User: What chemical problem does this site on the DUF2922 domain-containing protein from Enterococcus asini pose for an antibody Fv?

Target: MKKLRMTFLDSEGKRRNLEPRLTADNLPELTVRDCMNVLRDLNLFEKDDVKLYDQVKEAKYIETIETPIFED

Starting Fv: VH: EVQLQQSGPELEKPGASVKISCMASGYASQLYINNWVKQSNGKSLEWIGNIFTEEGLVRYNQKFKDKATLTVDKSSSTAYMQLKSLTSEDSAVYYCARIPAFENTDGAFNYWGQGTSVTVSS VL: DIVMTQSPATLSVTPGDRVSLSCRASQSIGNKVHWYQQKSHESPRLLIKYVSESGIPSRFSGSGSGSDFTLSINSVEPEDVGVYYCQNYFTRTYTFGSGTKLEIK

Predicted structure:
């Protein structure tokens, strides 16, 4: 199953990932950008004077494929 | 359509605590920002705080930071607000309202619960 | 915090009237305002964010910027009775106006 990873830069320029637990695996780019823009623009998510979702950076799906060699 | 269902009315004594729930049904978006709003005397609206349901990140209106505690059960998409040390000033209708992050909402409170009446009597 | 001041407190009108509800912010907030309608015994509902809100009659429109905002109803209908709230979403603490009650004469 694919997982969505949305990456922001915080107000100190560090990368911050958000990986929703439950999400569709085929969201269009515009839908993901709108979500990230909402999270950035609400200006609600701050810790120790660092804005966590300051700049939209990237988003991608991550899929892990395990190919068994053997299993007893 | 998303529907928010809040827990039922509460009648409490001064000094007690109450915990109000807000559960989404219908279309279950995975990313909400759940807000709580107090309505006093049937008119005055005050924002209490919100919780980002996925991360459990909370933010309080400073006025309510020592009164309210916001939590979430991520598996059921249920948000909770606990009000402690109740006084008559806490008597009000409390609404949950959600910002759906995957919709182009510009931060609007698109979905509202039906409200939970809290009455504090002596 | 940004104080949102609504006027008038009560507006009594006749069906078909064109009306304007005022909302003023205590400082400039750009265009960061939403409007909500609350009918008797109901929860608030989002009324104006963009022109294309589903289920919102076209007679409702919002305008303004900076610190002065207006909700307009170009032909009031009896079903529009209720209280209208503006909301600041510019700052990290959301604030609502005191509401304008719309009544039919």
């Amino acid at each position: 199953m694919k997982k969505l990873r949305m990456t922001f830069l915080d107000s100190e320029g560090k990368r911050r990932n958000l990986e929703p637990r439950l999400t569709a695996d085929n969201l269009p780019e515009l839908t993901v950008r709108d979500c990230m823009n909402v999270l950035r623009d609400l200006n609600l998510f701050e810790k120790d004077d660092v804005k966590l979702y300051d700049q939209v950076k990237e988003a991608k799906y991550i899929e892990t494929i395990e190919t068994p060699i053997f299993e007893d | 359509e998303v529907q928010l269902q809040q827990s039922g009315p509460e009648l409490e004594k001064p000094g007690a605590s109450v915990k109000i729930s807000c559960m989404a049904s219908g279309y279950a978006s995975q990313l909400y920002i759940n807000n709580w709003v107090k309505q006093s005397n049937g008119k005055s609206l005050e924002w209490i705080g919100n919780i980002f349901t996925e991360e459990g990140l909370v933010r309080y209106n400073q006025k309510f930071k020592d009164k309210a505690t916001l939590t979430v059960d991520k598996s059921s998409s249920t948000a909770y607000m606990q009000l402690k040390s109740l006084t008559s000033e806490d008597s009000a209708v409390y609404y949950c309202a959600r910002i759906p992050a995957f919709e182009n909402t510009d931060g609007a409170f698109n979905y509202w619960g039906q409200g939970t009446s809290v009455t504090v009597s002596s | 915090d940004i104080v949102m001041t609504q006027s008038p407190a009560t507006l009594s009108v006749t069906p078909g009237d064109r009306v304007s509800l005022s909302c003023r912010a205590s400082q400039s907030i750009g265009n960061k305002v939403h409007w909500y309608q609350q009918k008797s015994h109901e929860s608030p509902r989002l009324l104006i964010k963009y022109v294309s809100e589903s289920g919102i009659p076209s007679r409702f429109s919002g305008s303004g910027s900076g610190s002065d905002f207006t909700l307009s109803i170009n032909s009031v209908e009896p079903e529009d009775v209720g209280v209208y709230y503006c909301q600041n979403y510019f700052t990290r603490t959301y604030t609502f106006g005191s509401g304008t009650k719309l009544e039919i004469k």

Reply: The Fv must cover a leucine-rich surface of helix, strand and loop while accommodating the charged side chains around it. Every effect here is computed from predicted structures, with no experimental confirmation. Numbering is sequential along each chain. Fv residues are marked heavy or light, and all others are the target's. Each design is compared with the template, the best so far.

User: Heavy Leu57 in CDR-H2 rests on Phe45 and Leu52. What's the predicted effect of heavy L57F on binding?

Reply: Positive. The phenylalanine keeps both partners, and its broader ring probably covers them better. Elsewhere, heavy Ser29 gains a hydrogen bond to the Ala24 backbone. This becomes the template.

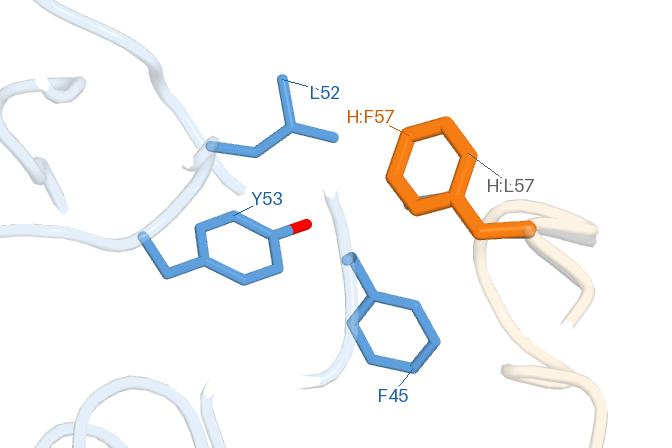
Heavy L57F beside Phe45, Leu52 and Tyr53, with the old side chain gray, the new one orange and target residues blue. In every panel, a dashed line is a polar contact in that particular model; the text follows the consensus of the predictions, so the two can differ.

User: Light Arg92 in CDR-L3 contacts Asn43 and Leu44, hydrogen-bonds to the Asn43 backbone and forms a salt bridge with Glu46. Before I order light R92Y, is it predicted to hurt binding?

Reply: No, it's essentially neutral. Tyrosine keeps only the Asn43 contact, so the salt bridge and hydrogen bond seem to add little. The template stays.

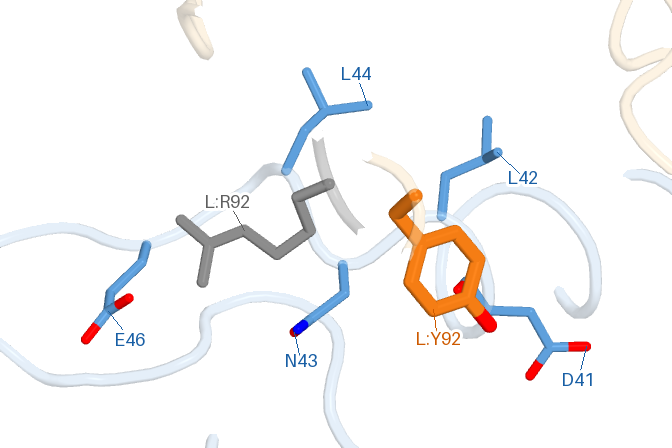
Light R92Y near Asn43, Leu44 and Glu46.

User: Heavy Ile33 in CDR-H1 touches Leu44 and Phe45, heavy Phe52 in CDR-H2 meets Leu18, Leu39, Phe45 and Tyr53, and heavy Asn104 in CDR-H3 grazes Asp34. Good or bad for predicted binding: heavy I33L, F52A and N104F?

Reply: Very bad. No reliable complex emerges. Removing a ring with four partners is the likeliest cause, though the mutations aren't separated.

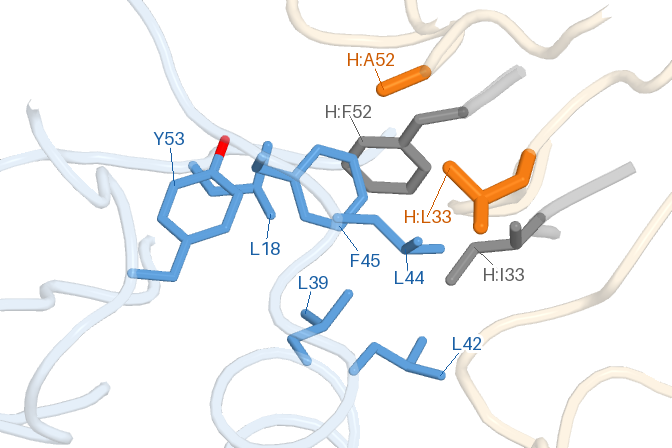
Heavy F52A and I33L with Leu18, Leu39, Leu44, Phe45 and Tyr53.

User: Heavy Gln30 in CDR-H1 brushes Leu22. In CDR-H2, heavy Glu54 touches Pro20 and binds Arg21 by charge and a backbone hydrogen bond, while heavy Arg59 contacts Leu44 and hydrogen-bonds to its backbone. Are heavy Q30I, E54Y and R59M expected to enhance or reduce affinity?

Reply: Expected to reduce it sharply. The Fv can't be placed with confidence. Giving up two polar anchors at once may be why.

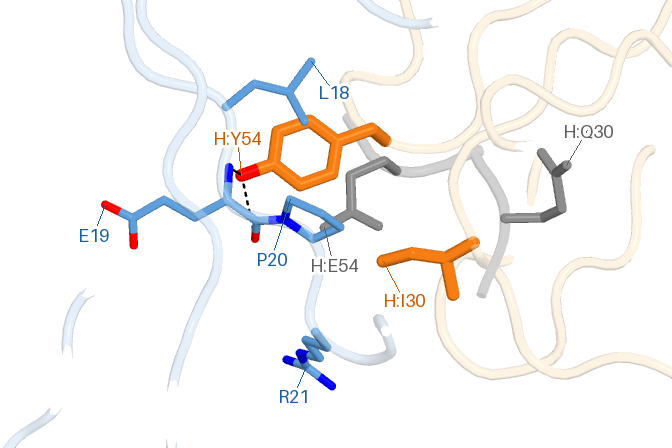
Heavy E54Y and Q30I near Pro20 and Arg21.

User: In CDR-H2, heavy Glu55 lies against Leu18, and heavy Phe57 against Phe45 and Leu52. Rate heavy E55Y with F57W as positive, negative or null for predicted affinity.

Reply: Strongly negative, most likely. The binding geometry becomes uncertain. Two enlarged side chains may crowd this short loop.

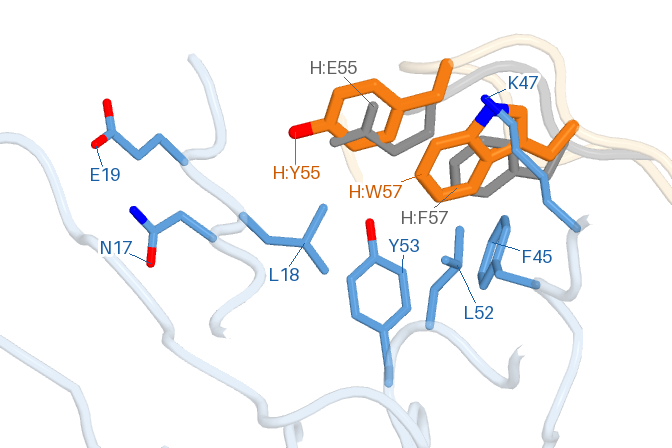
Heavy F57W and E55Y near Leu18, Phe45 and Leu52.

User: Heavy Ala28 in CDR-H1 grazes Leu22, and heavy Ala101 in CDR-H3 just reaches Asp34, Cys35, Val38 and Leu39. Light Arg92 still engages Asn43, Leu44 and Glu46. What's the predicted effect of heavy A28D, heavy A101L and light R92K?

Reply: Positive, and all three enter the template. Heavy Leu101 settles against Cys35, Val38 and Leu39, heavy Asp28 remains peripheral, and light Lys92 keeps Asn43 and the salt bridge. Filling space along the hydrophobic helix face is a plausible reason, but no design isolates it.

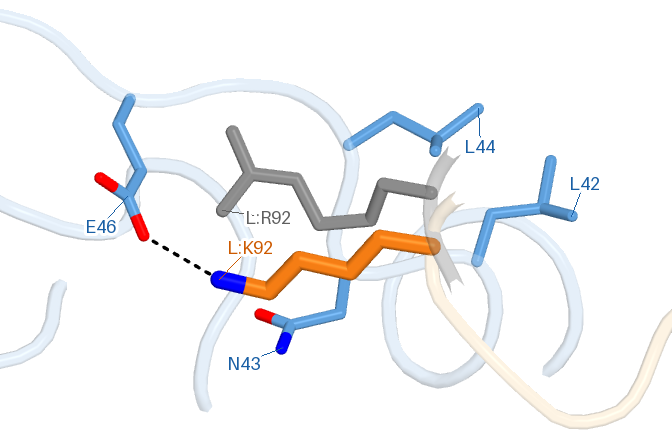
Light R92K beside Asn43, Leu44 and Glu46.

User: Heavy Leu31 in CDR-H1 sits on Pro20, heavy Leu101 on that helix, and light Tyr94 in CDR-L3 on Leu42. Are heavy L31H, heavy L101I and light Y94D predicted to hurt binding?

Reply: Yes, it suffers badly. Heavy His31 keeps Pro20 and adds a hydrogen bond to the Arg21 backbone, but heavy Ile101 hardly reaches the helix and light Asp94 has no stable partner. The lost hydrophobic contact probably outweighs the new bond.

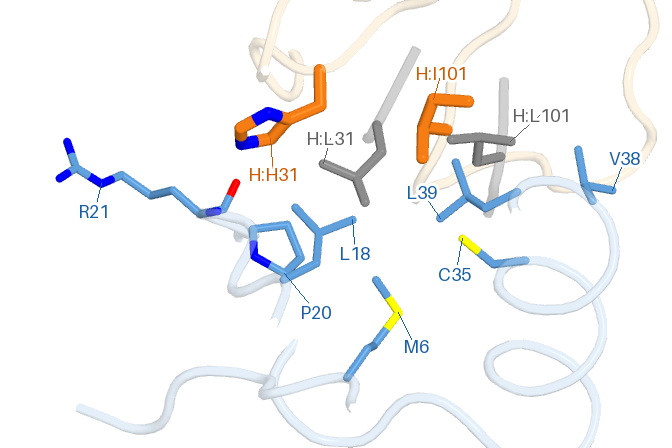
Heavy L31H and L101I with Pro20, Arg21, Cys35, Val38 and Leu39.

User: Heavy Ser29 in CDR-H1 touches Thr23, and light Tyr94 touches Leu42. Good or bad in the prediction: heavy S29R with light Y94W?

Reply: Good, and both join the template. Heavy Arg29 stretches along Leu22, Thr23 and Ala24, hydrogen-bonding to the Thr23 backbone. Light Trp94 spans Leu42 and Leu44. Either broader contact could explain the gain.

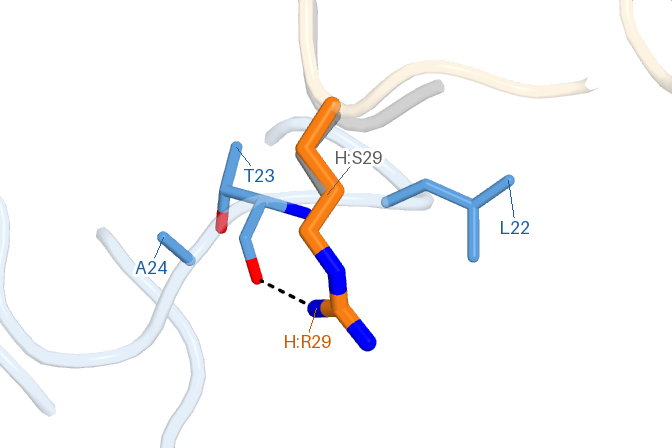
Heavy S29R beside Leu22, Thr23 and Ala24.

User: Is the reversal, heavy R29S, at that same Leu22 to Ala24 loop, expected to enhance or reduce affinity?

Reply: Expected to do neither. Serine touches Leu22 and Thr23 but lacks the hydrogen bond and the Ala24 contact. That points to light Trp94 as the main source of the previous gain. The template keeps the arginine.

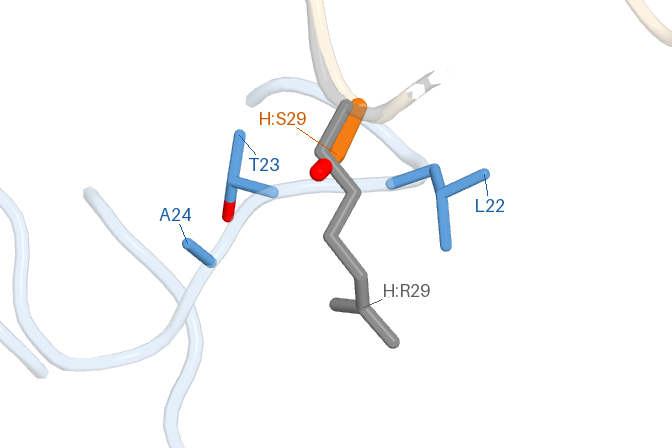
Heavy R29S against Leu22, Thr23 and Ala24.

User: Heavy Asn50 in CDR-H2 skims Leu44 and Phe45, heavy Glu55 touches Leu18, and heavy Gly107 in CDR-H3 skims Val38 and Leu42. Rate heavy N50L, E55Q and G107W for predicted affinity.

Reply: Negative, most likely. Heavy Leu50 meets Leu44, heavy Gln55 keeps Leu18, and heavy Trp107 covers Val38 and Leu42. However, heavy Phe52 and Phe57 both lose Tyr53, so the added bulk may displace existing contacts.

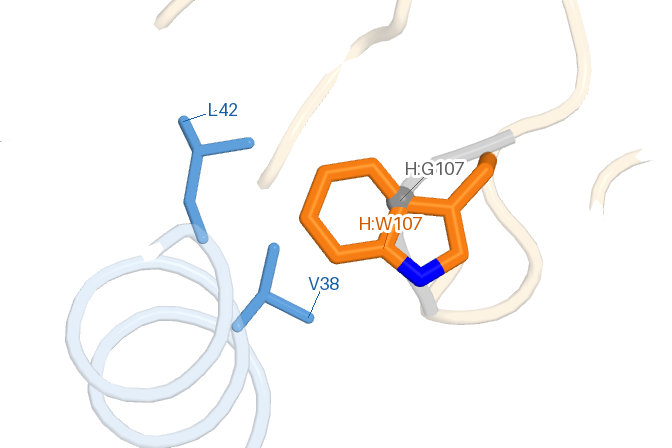
Heavy G107W beside Val38 and Leu42.

User: Heavy Arg29 follows the Leu22 to Ala24 loop, heavy Ile33 touches Leu44 and Phe45, and heavy Glu54 holds Pro20 and Arg21. What's the predicted effect of heavy R29L, I33G and E54M?

Reply: Strongly negative, with no trustworthy arrangement of the complex. Since serine can replace heavy Arg29, suspicion falls more on losing the isoleucine's bulk or the glutamate's charge.

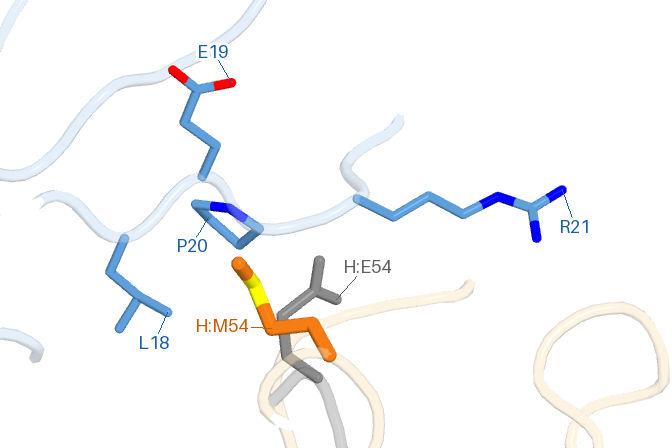
Heavy E54M near Pro20 and Arg21.

User: Heavy Phe102 in CDR-H3 nestles among Met6, Thr23, Leu27, Thr31 and Cys35. Before I order heavy F102L, is it predicted to hurt binding?

Reply: Yes, binding suffers. Leucine keeps Leu27 and Cys35 and finds Leu4 and Val32, but loses the other three. This pocket seems to prefer a broad ring to a smaller hydrophobic group.

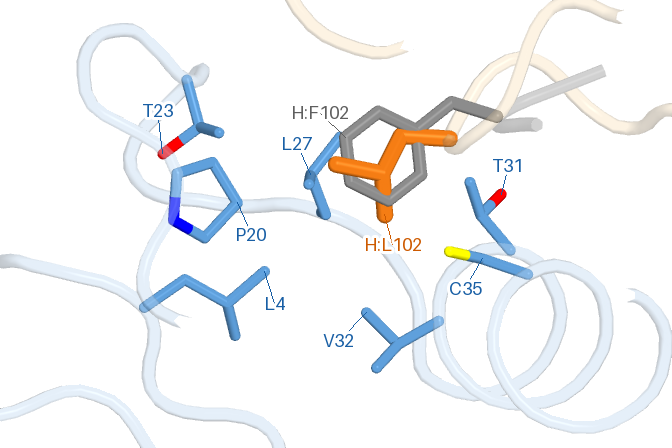
Heavy F102L among Leu4, Thr23, Leu27, Thr31, Val32 and Cys35.

User: Heavy Phe57 now touches Phe45, Leu52 and Tyr53, and heavy Phe102 occupies that pocket. Good or bad for predicted binding: heavy F57V with F102Q?

Reply: Very bad. Heavy Val57 loses Tyr53, and heavy Gln102 retains only Cys35. Both probably contribute, since even leucine does worse than phenylalanine at each position.

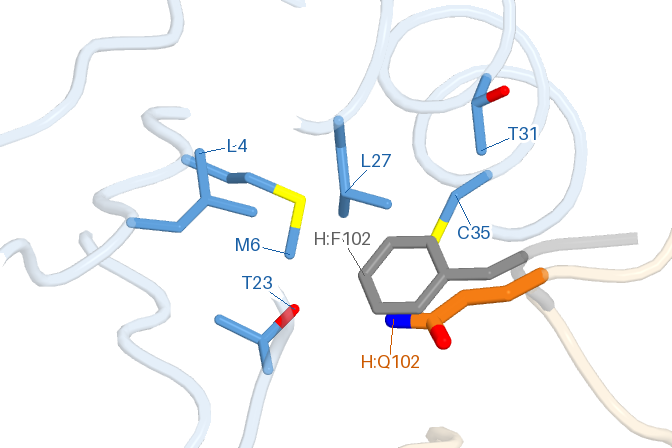
Heavy F102Q with Met6, Thr23, Leu27, Thr31 and Cys35.

User: Heavy Phe52 contacts Leu18, Leu39, Phe45 and Tyr53, and heavy Glu55 shares Leu18. Are heavy F52W and E55P expected to enhance or reduce affinity?

Reply: Expected to reduce it greatly. Proline keeps Leu18, but tryptophan loses Tyr53, and heavy Arg29 and Ile33 shed contacts too. An oversized ring or a backbone constrained by proline could shift the fit.

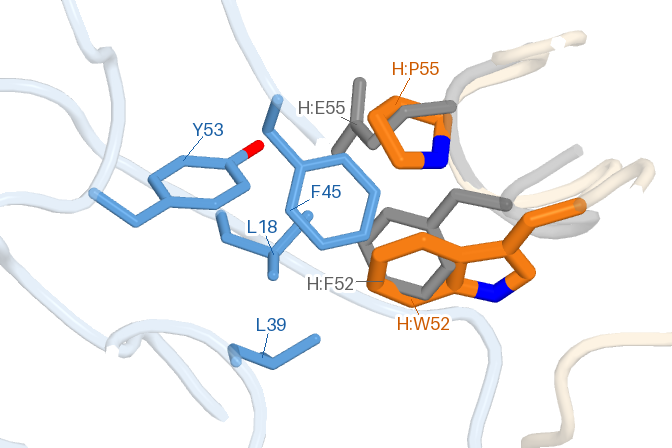
Heavy F52W and E55P with Leu18, Leu39, Phe45 and Tyr53.

User: Heavy Arg29 lines the Leu22 to Ala24 loop, heavy Phe102 fills its pocket, and light Lys92 pairs with Glu46. Rate heavy R29Y, heavy F102E and light K92R for predicted affinity.

Reply: Strongly negative, most likely. Heavy Tyr29 and light Arg92 make no lasting contact, and heavy Glu102 only brushes Thr23 and Thr31. The charge is the leading suspect, because burying a carboxylate in a largely nonpolar pocket is costly.

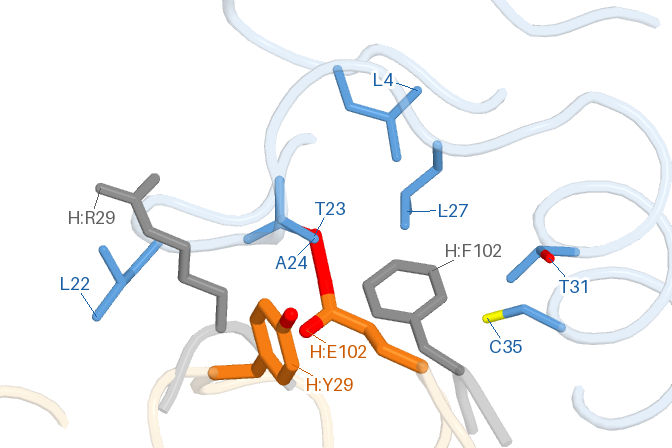
Heavy F102E and R29Y near Leu22, Thr23, Leu27, Thr31 and Cys35.

User: Heavy Leu31 rests on Pro20. What's the predicted effect of heavy L31V alone?

Reply: Strongly negative. Valine still touches Pro20, but heavy Arg29 loses Thr23, heavy Phe57 loses Tyr53, and heavy Leu101 loses Val38. The local contact doesn't explain so large a drop. Leucine's length and shape may help seat the surrounding loops.

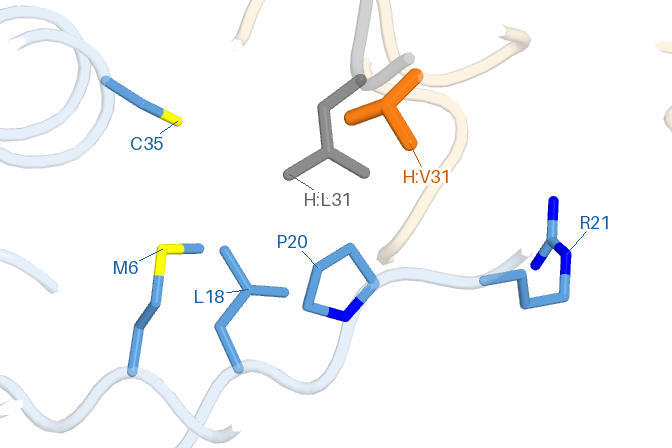
Heavy L31V near Leu18, Pro20 and Arg21.

User: Heavy Arg59 touches Leu44. In CDR-L3, light Tyr89 grazes Leu42, and light Trp94 covers Leu42 and Leu44. Are heavy R59I, light Y89W and light W94L predicted to hurt binding?

Reply: Yes, severely. Heavy Ile59 keeps Leu44 and light Trp89 stays marginal, while light Leu94 comes away from the target. A new salt bridge from light Lys32 to Asp41 doesn't compensate. Losing the tryptophan's reach is a plausible cause.

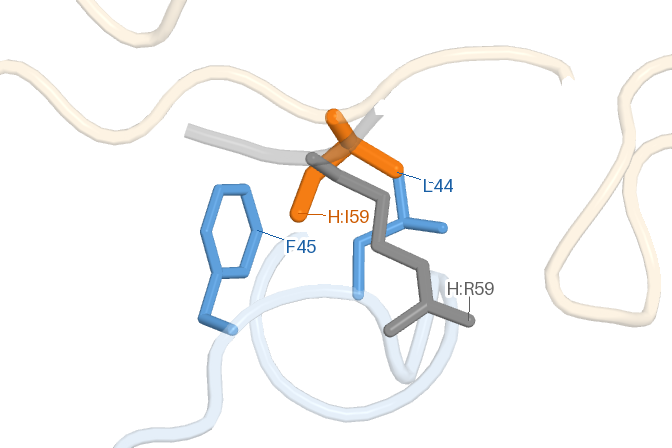
Heavy R59I beside Leu44 and Phe45.

User: Heavy Phe52 sits among Leu18, Leu39, Phe45 and Tyr53, heavy Asn104 skims Asp34, and light Tyr89 skims Leu42. Good or bad in the prediction: heavy F52Y, heavy N104H and light Y89H?

Reply: Very bad. Heavy Tyr52 loses Leu39 and Tyr53, and neither histidine holds a contact. The hydroxyl may fit poorly in this hydrophobic cluster, though it isn't tested alone.

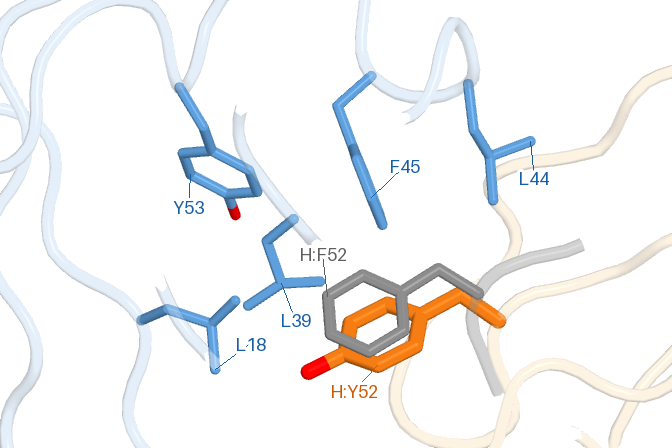
Heavy F52Y with Leu18, Leu39, Phe45 and Tyr53.

User: Which design comes out best overall?

Reply: The template carrying heavy A28D, S29R, L57F and A101L with light R92K and Y94W. Its interface is confidently modelled, and it is predicted to bind far better than the starting Fv.

Final Fv: VH: EVQLQQSGPELEKPGASVKISCMASGYDRQLYINNWVKQSNGKSLEWIGNIFTEEGFVRYNQKFKDKATLTVDKSSSTAYMQLKSLTSEDSAVYYCARIPLFENTDGAFNYWGQGTSVTVSS VL: DIVMTQSPATLSVTPGDRVSLSCRASQSIGNKVHWYQQKSHESPRLLIKYVSESGIPSRFSGSGSGSDFTLSINSVEPEDVGVYYCQNYFTKTWTFGSGTKLEIK

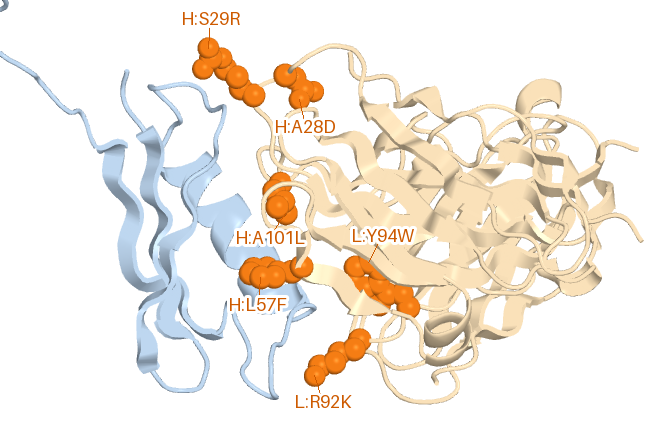
The final complex, with the target pale blue, the Fv pale orange and side chains that differ from the start as orange spheres.

User: What does this target want from a binder?

Reply: The predictions favor closely fitted hydrophobic side chains: phenylalanine at heavy 57 over Phe45, Leu52 and Tyr53, phenylalanine at heavy 102 beside Leu27 and Cys35, leucine at heavy 31 on Pro20, and tryptophan at light 94 across Leu42 and Leu44. Heavy Phe52, Ile33 and Leu101 also look worth keeping, as does heavy Glu54 opposite Arg21, though that evidence comes from combined mutations.

Heavy 29 tolerates serine or arginine, and light 92 can do without its charge. Elsewhere, the predictions argue against shrinking the main hydrophobic residues, putting polar groups in their pockets, or adding bulk that disturbs their fit.